The target was a bacterial YdhG-like domain-containing protein.

Target sequence: MPALDPRIDTYIANSAAFAQPILLHLRAVVHQACPDVAETIKWSKPFFLYQGMLCHMAAFKAHCIFGFWKGEELLAPADNKAGEAMGHFGRLTAVADLPAVDVLESYIWQAMALNAQK

Starting minibinder: GRRLRRKMRRFLRAFRRAVAEGKLKEKYRELARLLAEAWAEAKRNGLINAEFEAFLSDAYELILGSGSRAMMEAMYRFSRMSVEELRREVRRLR

Folding the sequences together gives this model.
Amino acid sequence: MPALDPRIDTYIANSAAFAQPILLHLRAVVHQACPDVAETIKWSKPFFLYQGMLCHMAAFKAHCIFGFWKGEELLAPADNKAGEAMGHFGRLTAVADLPAVDVLESYIWQAMALNAQK
Amino acid sequence: GRRLRRKMRRFLRAFRRAVAEGKLKEKYRELARLLAEAWAEAKRNGLINAEFEAFLSDAYELILGSGSRAMMEAMYRFSRMSVEELRREVRRLR
């Protein structure tokens, strides 16, 4: 069973209506790619941990952010943009602004491997 | 108090300036030191309160927007440090 922190449930429920599907999607993808991931709240924002800091997400008034702690070390598939290669997905206003699920999972797996090297 | 508010504002201004000038990596030590100084001041005075948490949320938003992994890692480390560890970190970052 996934290790869910109810404070993240509360965070998502309290975010703006546009953000809720984005945050739910990201949370689901993170758990799908990393079943052992731990959840927490830091600085009033959701954080994901796997052998250290893995990734994080946030919702603001007009956009969401998703990012990797080791984003500069990630390698994009050949058909992806440079910003995605660095784990930067810009200002997210819809799920469609994110890369496809398999691309996100690839980034998550790479970030997990980077944490495990230590 | 007033000293903590000055330290918090100093960090936010310095960070925004470094982003605007494209000097974020060059300014890492200064920015990390300023953040550690604010955190140490807050902890020493028992001021890990709603105002300080709002500052951390603002700082986190700026750091995420900039893409600075080094500053994100610094924030995480400082959140787990004691006052004494933070003071040592301030000295190391000079």

All structures and outcomes here were computed, and none was measured in an experiment.

## Round 1: E73H/S79E

The double mutation E73H/S79E scored above the starting design and became the baseline. On binder helix 4, His73 lay against the target's Trp69, as Glu73 had. Ser79 had only grazed target Lys42 and Trp43, whereas Glu79 formed a salt bridge with Lys42. The binder also shifted, and its Glu61 paired with target Lys45. Matching these lysines with acids plausibly helped, but neither mutation was tested alone.

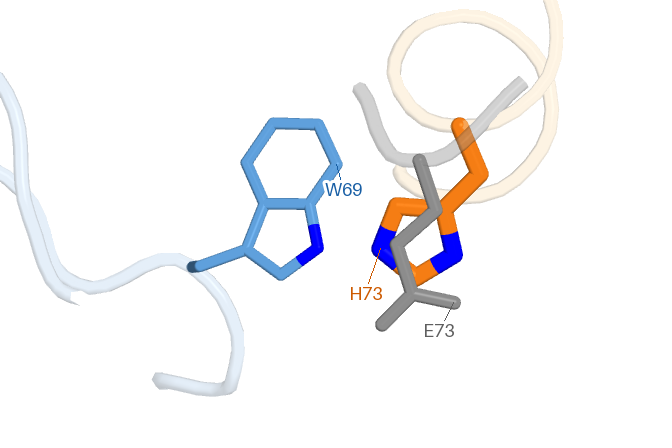
E73H beside target Trp69, with the old side chain in gray, the new one in orange and the target in blue. In every panel, a dashed line is a polar contact in that particular model; the description keeps to bonds found in a majority of the models.

## Round 2: Y76F

With Y76F, the modelled interaction was essentially unchanged, and the baseline kept its tyrosine. Tyr76, on binder helix 4, had rested against target Met53 and Trp69. Without the hydroxyl, the ring met target Trp43, Phe47, His56 and Trp69. The hydroxyl seemed dispensable, with either ring suiting this largely aromatic surface.

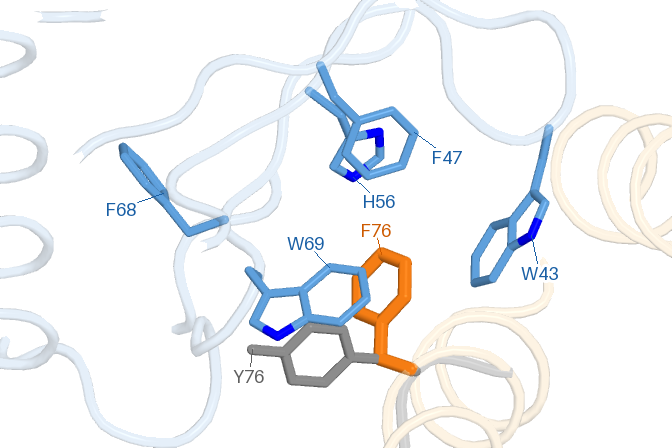
Y76F among target Trp43, Phe47, His56, Phe68 and Trp69, with the old binder laid onto the new pose.

## Round 3: E61P/Y76R

E61P/Y76R brought a large predicted loss and was dropped. Binder Glu61 had paired with target Lys45 and touched Phe60, while binder Tyr76 had covered target Met53 and Trp69. The variant could not be placed reliably, so its contacts were unknown. Proline may have distorted helix 3, and arginine would have put a charge against a nonpolar patch. Either could have been responsible.

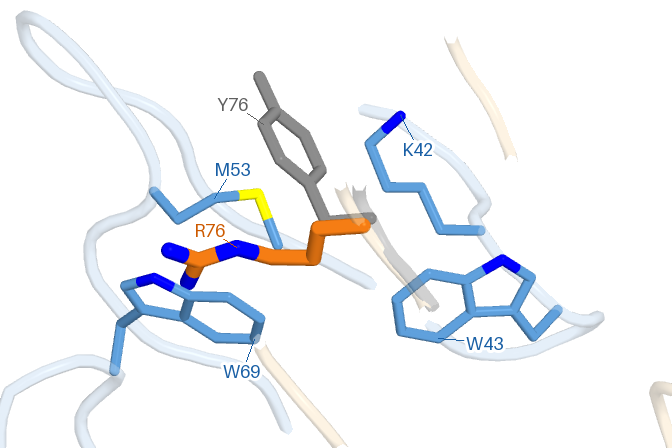
Y76R near target Lys42, Trp43, Met53 and Trp69, with the variant laid onto the earlier design's pose.

## Round 4: M75Y

M75Y scored far below the baseline, so the methionine stayed. From binder helix 4, Met75 had leaned on the target's Trp43, and with tyrosine there, no dependable arrangement of the complex emerged. Aromatic rings often pair well with tryptophan, but this one may have been too bulky and rigid for a space that flexible methionine could fit.

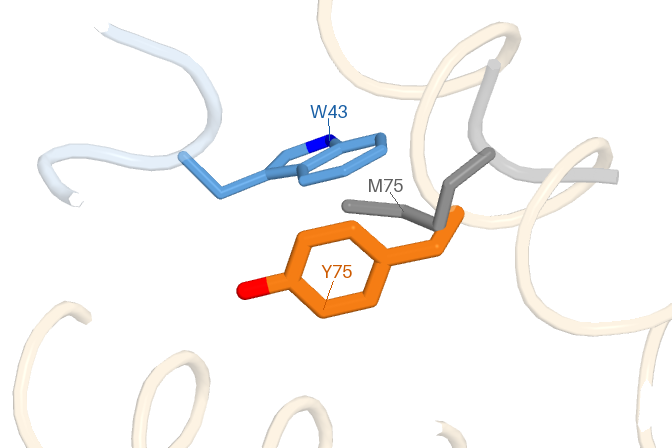
M75Y next to target Trp43.

## Round 5: E61Q

The mutation E61Q made no real difference to predicted affinity and was not carried forward. On binder helix 3, Gln61 replaced the salt bridge to target Lys45 with a hydrogen bond and still touched target Phe60. Binder Glu79 also picked up contact with target Trp43. A neutral polar partner apparently served the lysine about as well as a charged one.

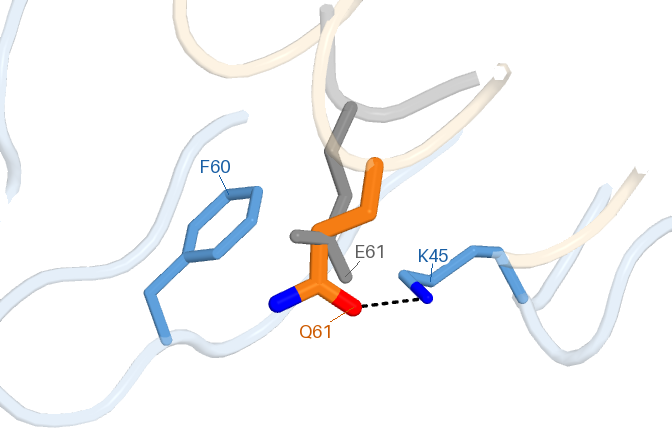
E61Q with target Lys45 and Phe60.

## Round 6: E79R

E79R was predicted to destabilize the complex severely, and the baseline stood. Binder Glu79 had formed a salt bridge with target Lys42, while the arginine variant had no trustworthy binding geometry. The likely cause was charge reversal, which would turn an attraction into a repulsion. As a single mutation, this tied the loss directly to position 79.

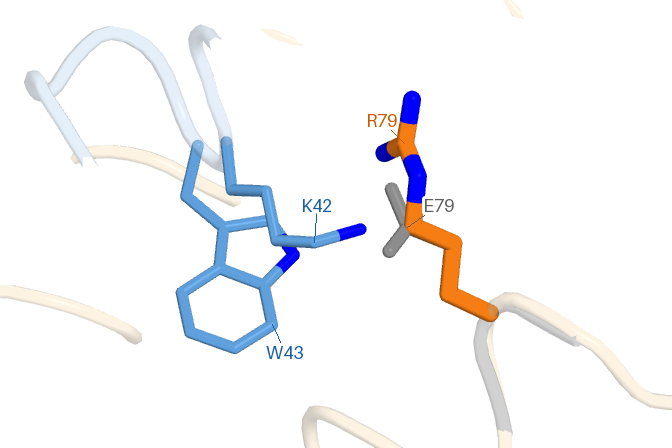
E79R near target Lys42 and Trp43, with the variant superimposed on the earlier design's pose.

## Round 7: H73N

H73N scored level with the baseline, which retained histidine. Binder Asn73 lay against target Trp69 just as His73 had, although the salt bridge between binder Glu61 and target Lys45 disappeared. Position 73 did not appear to need a ring, since a small amide could keep the contact.

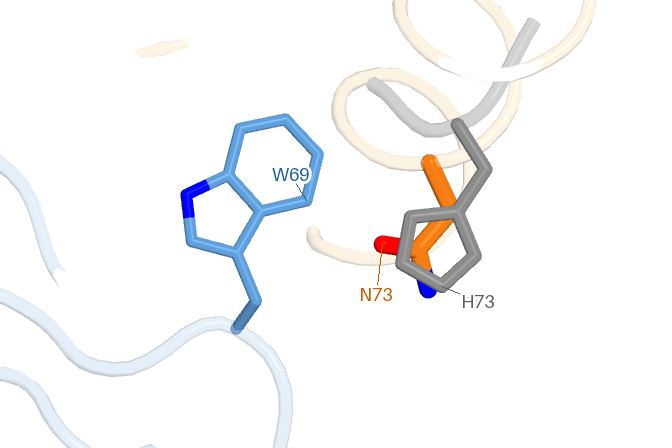
H73N beside target Trp69.

## Round 8: L56R/R69L

Under L56R/R69L, the modelled interaction became much weaker, and both mutations were discarded. Leu56, on binder helix 3, had touched target Trp43. Arg69, on binder helix 4, had formed a salt bridge with target Glu72 and hydrogen bonds to the target's His88 and Trp69 backbone.

The variant's position on the target was too uncertain to read contacts from. Arginine at 56 would have brought charge to a hydrophobic contact, and leucine at 69 could make none of those polar bonds, but their effects could not be separated.

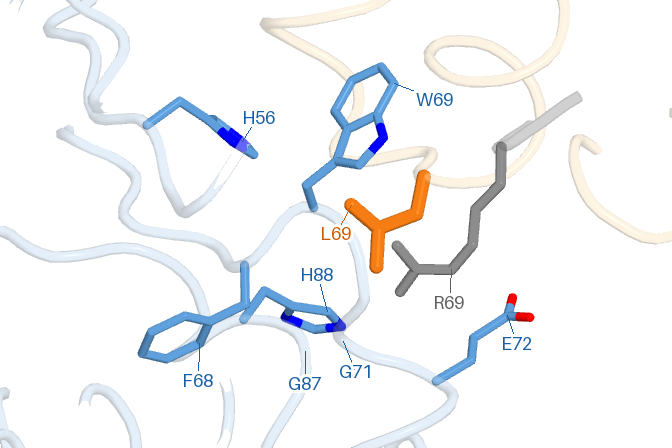
R69L among target His56, Phe68, Trp69, Gly71, Glu72, Gly87 and His88.

## Round 9: M75Q

Predicted affinity decreased sharply with M75Q, and it was set aside. Where binder Met75 had rested on target Trp43, glutamine gave no credible model of the interface. Glutamine is close to methionine in length and flexibility, so bulk alone was an unlikely explanation. The position more probably needed a nonpolar side chain.

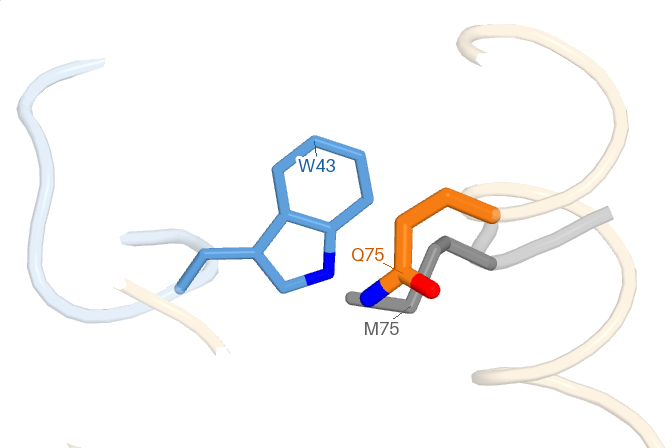
M75Q alongside target Trp43.

## Round 10: M75E

M75E produced a large predicted loss, leaving the baseline as it was. Again the contact between binder Met75 and target Trp43 gave way to a complex that could not be modelled with confidence. Shielding a carboxylate from water against a tryptophan would be costly. Together, the tyrosine, glutamine and glutamate variants suggested a need for both moderate size and hydrophobic character.

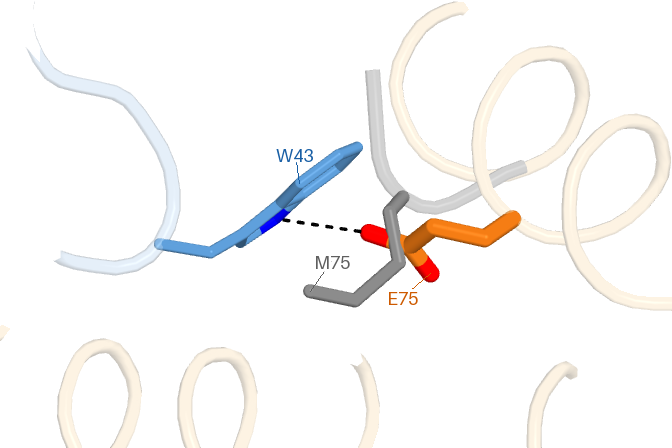
M75E near target Trp43.

## Round 11: G65E

With G65E, the modelled interaction got stronger, and this variant became the baseline. Gly65, on binder helix 3, had made no consistent contact with the target, whereas Glu65 reached target Phe60. No salt bridge appeared, so the benefit may have come from the side chain's carbons meeting the ring. Replacing glycine could also have steadied the helix.

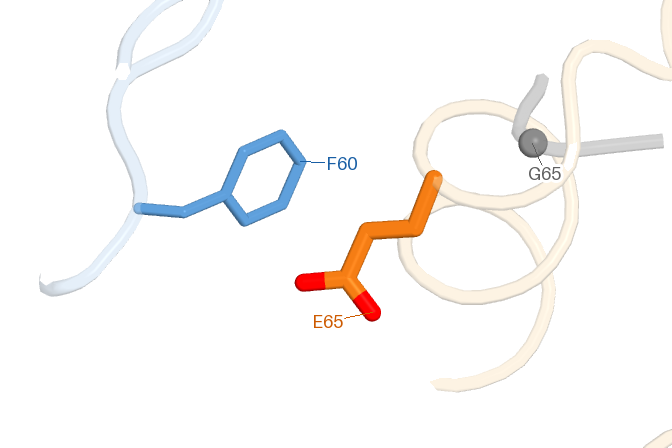
G65E beside target Phe60.

## Round 12: Y60A

Y60A gave a large predicted gain and was carried forward. Tyr60, on binder helix 3, had looked well connected, touching target Trp43, Lys45 and Phe47 and hydrogen bonding to His56. Alanine kept only the Trp43 contact. Meanwhile, binder Leu64 left target Phe60 and settled against Lys45 and His56. Two other hydrogen bonds were lost, from binder Arg69 to the target's Trp69 backbone and from binder Glu79 to target Trp43.

The contacts alone did not explain a gain of this size. One reading was that tyrosine had crowded the interface, and that alanine, which also favors helices, let helix 3 sit more comfortably. A residue with many contacts can still be an obstacle.

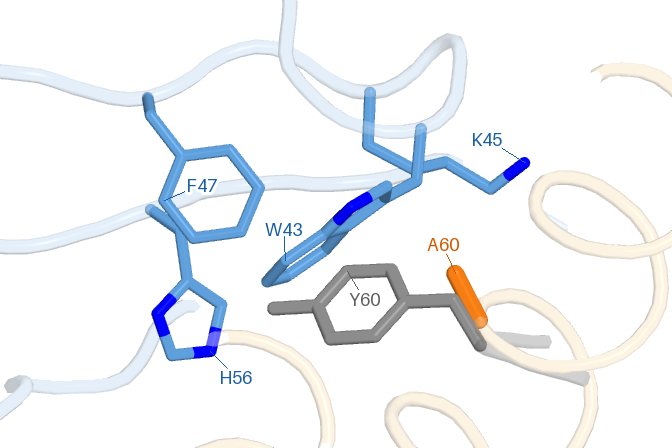
Y60A with target Trp43, Lys45, Phe47 and His56.

## Round 13: E61L

E61L scored below the baseline and was not kept. Binder Leu61 still touched target Lys45 and Phe60, but could not form glutamate's salt bridge. Binder Ser57 gained hydrogen bonds to that lysine, while binder Met72 lost contact with target Phe47. Since glutamine had been tolerated earlier, the loss suggested that position 61 needed a polar group more than a charge as such.

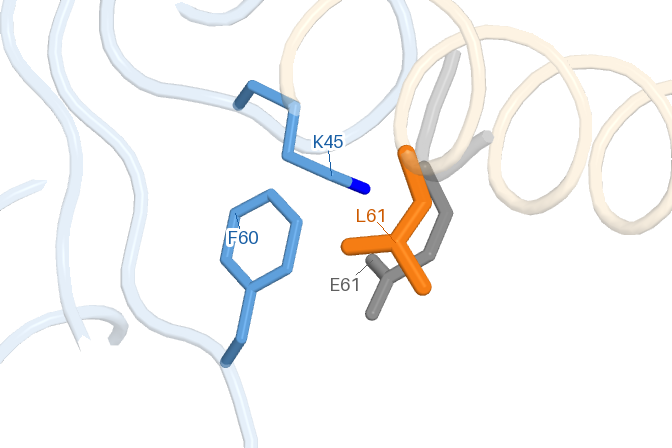
E61L next to target Lys45 and Phe60.

## Round 14: M72H

M72H was predicted to destabilize the complex greatly, so the baseline held. Met72, on binder helix 4, had nestled among target Phe47, His56 and Trp69. Histidine kept these neighbors and added Trp43, although binder Tyr76 lost its own contact with that tryptophan. A rigid polar ring probably fitted this aromatic cluster poorly, giving up water without gaining a hydrogen bond to the target.

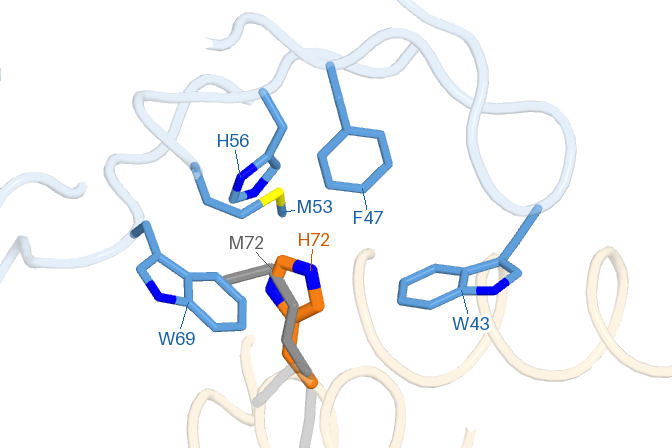
M72H among target Trp43, Phe47, Met53, His56 and Trp69.

## Round 15: E65N/E79Y

The pair E65N/E79Y scored far below the baseline and was dropped. Binder Asn65 stayed on target Phe60 and hydrogen bonded to His63, which glutamate had simply touched. Binder Tyr79 lay against target Lys42 and Trp43, with a hydrogen bond to the lysine replacing the salt bridge.

Several nonpolar contacts appeared elsewhere, but binder Glu61 lost its salt bridge to target Lys45, and binder Arg69 its hydrogen bond to the target's Phe68 backbone. Losing both lysine pairings was a plausible cause, though neither mutation could be blamed individually.

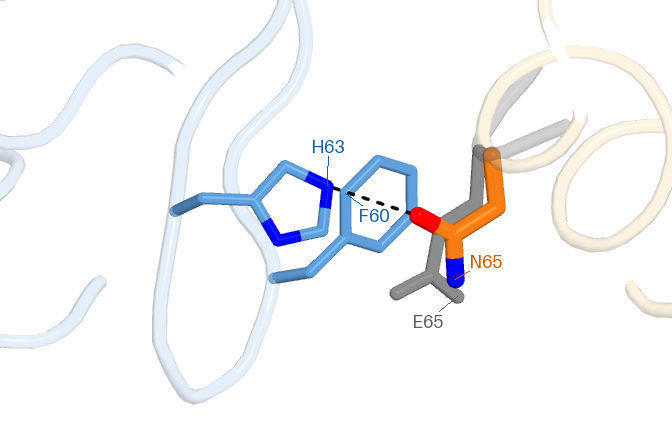
E65N with target Phe60 and His63.

## Round 16: M72L

Predicted affinity increased with M72L, which joined the baseline. Binder Leu72 kept methionine's contacts with target Phe47 and Trp69 and exchanged His56 for Trp43. Binder Glu79 also came against target Trp43 and hydrogen bonded to it. Histidine at 72 had produced these same additions with the opposite outcome, so the advantage probably lay in leucine's shape and wholly nonpolar side chain.

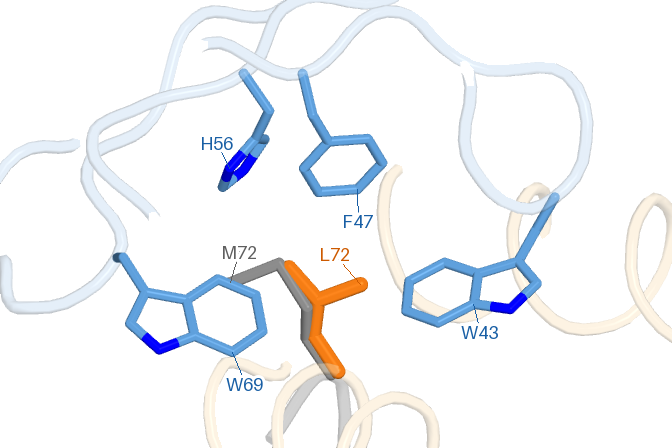
M72L among target Trp43, Phe47, His56 and Trp69.

## Round 17: E61D/E65V

E61D/E65V left the modelled interaction about as strong as before and was not adopted. Binder Asp61 preserved the salt bridge to target Lys45 and the contact with Phe60, and binder Val65 touched target Phe60 and His63 as glutamate had. Nearby, the binder's Ser57 gained a hydrogen bond to target Lys45, and its Ala60 traded target Trp43 for that lysine. The result fitted a polar role for position 61 and a packing role for 65, although opposing effects might have cancelled.

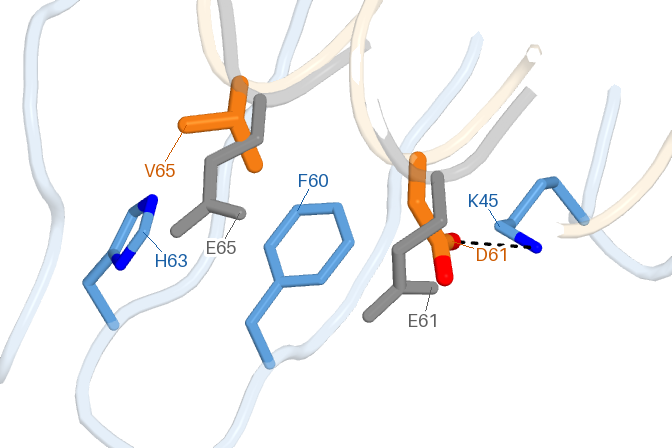
E61D/E65V near target Lys45, Phe60 and His63.

## Round 18: Y76L

Y76L led to a predicted loss, and tyrosine was retained. Binder Leu76 touched the same target residues as Tyr76, namely Lys42, Trp43, Met53 and Trp69, while binder Leu72 switched from target Trp43 to His56. These contacts said little about the cause. Because phenylalanine had been tolerated earlier, a broad, flat ring may have covered this surface better than a branched side chain.

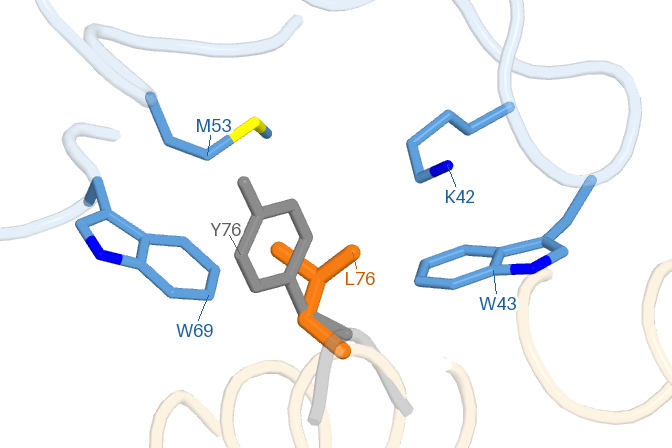
Y76L with target Lys42, Trp43, Met53 and Trp69.

## The best design and what the predictions favored

The best design was the baseline set in round 16. It carried Y60A/G65E/M72L/E73H/S79E and scored far above the start, with a confidently predicted interface.

Final sequence: GRRLRRKMRRFLRAFRRAVAEGKLKEKYRELARLLAEAWAEAKRNGLINAEFEAFLSDAAELILESGSRAMLHAMYRFERMSVEELRREVRRLR

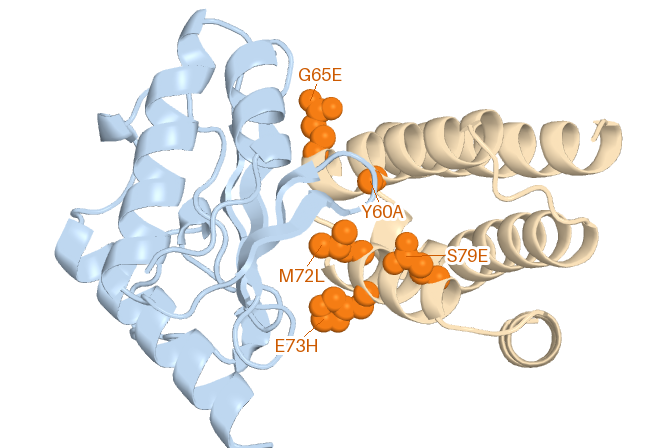
The whole final complex, with the target in pale blue, the binder in pale orange and the side chains that differ from the start as orange spheres.

The predictions favored a binder whose helices 3 and 4 presented a hydrophobic face to the target's Trp43, Phe47 and Trp69. On the binder, that meant a small alanine at 60, leucine at 72, methionine at 75 and an aromatic ring at 76. Leu56 and Leu64 completed the face, though neither was tested alone.

Around this core, they favored polar partners for the target's lysines: glutamate at binder position 79 for Lys42, and an acid or amide at 61 for Lys45. Binder position 65 did better with a side chain that reached target Phe60, and 73 accepted histidine or asparagine against target Trp69. Binder Arg69 hydrogen bonded to target His88 and the backbones of Phe68 and Met86, and looked worth keeping, although it was only changed as part of a pair.

On the binder, the predictions argued against a bulky tyrosine at 60, histidine at 72, polar or bulky replacements at 75, leucine at 61 or 76, and a positive charge at 79. Across this interface, they favored side chains of suitable size and polarity over those that merely touched more of the target.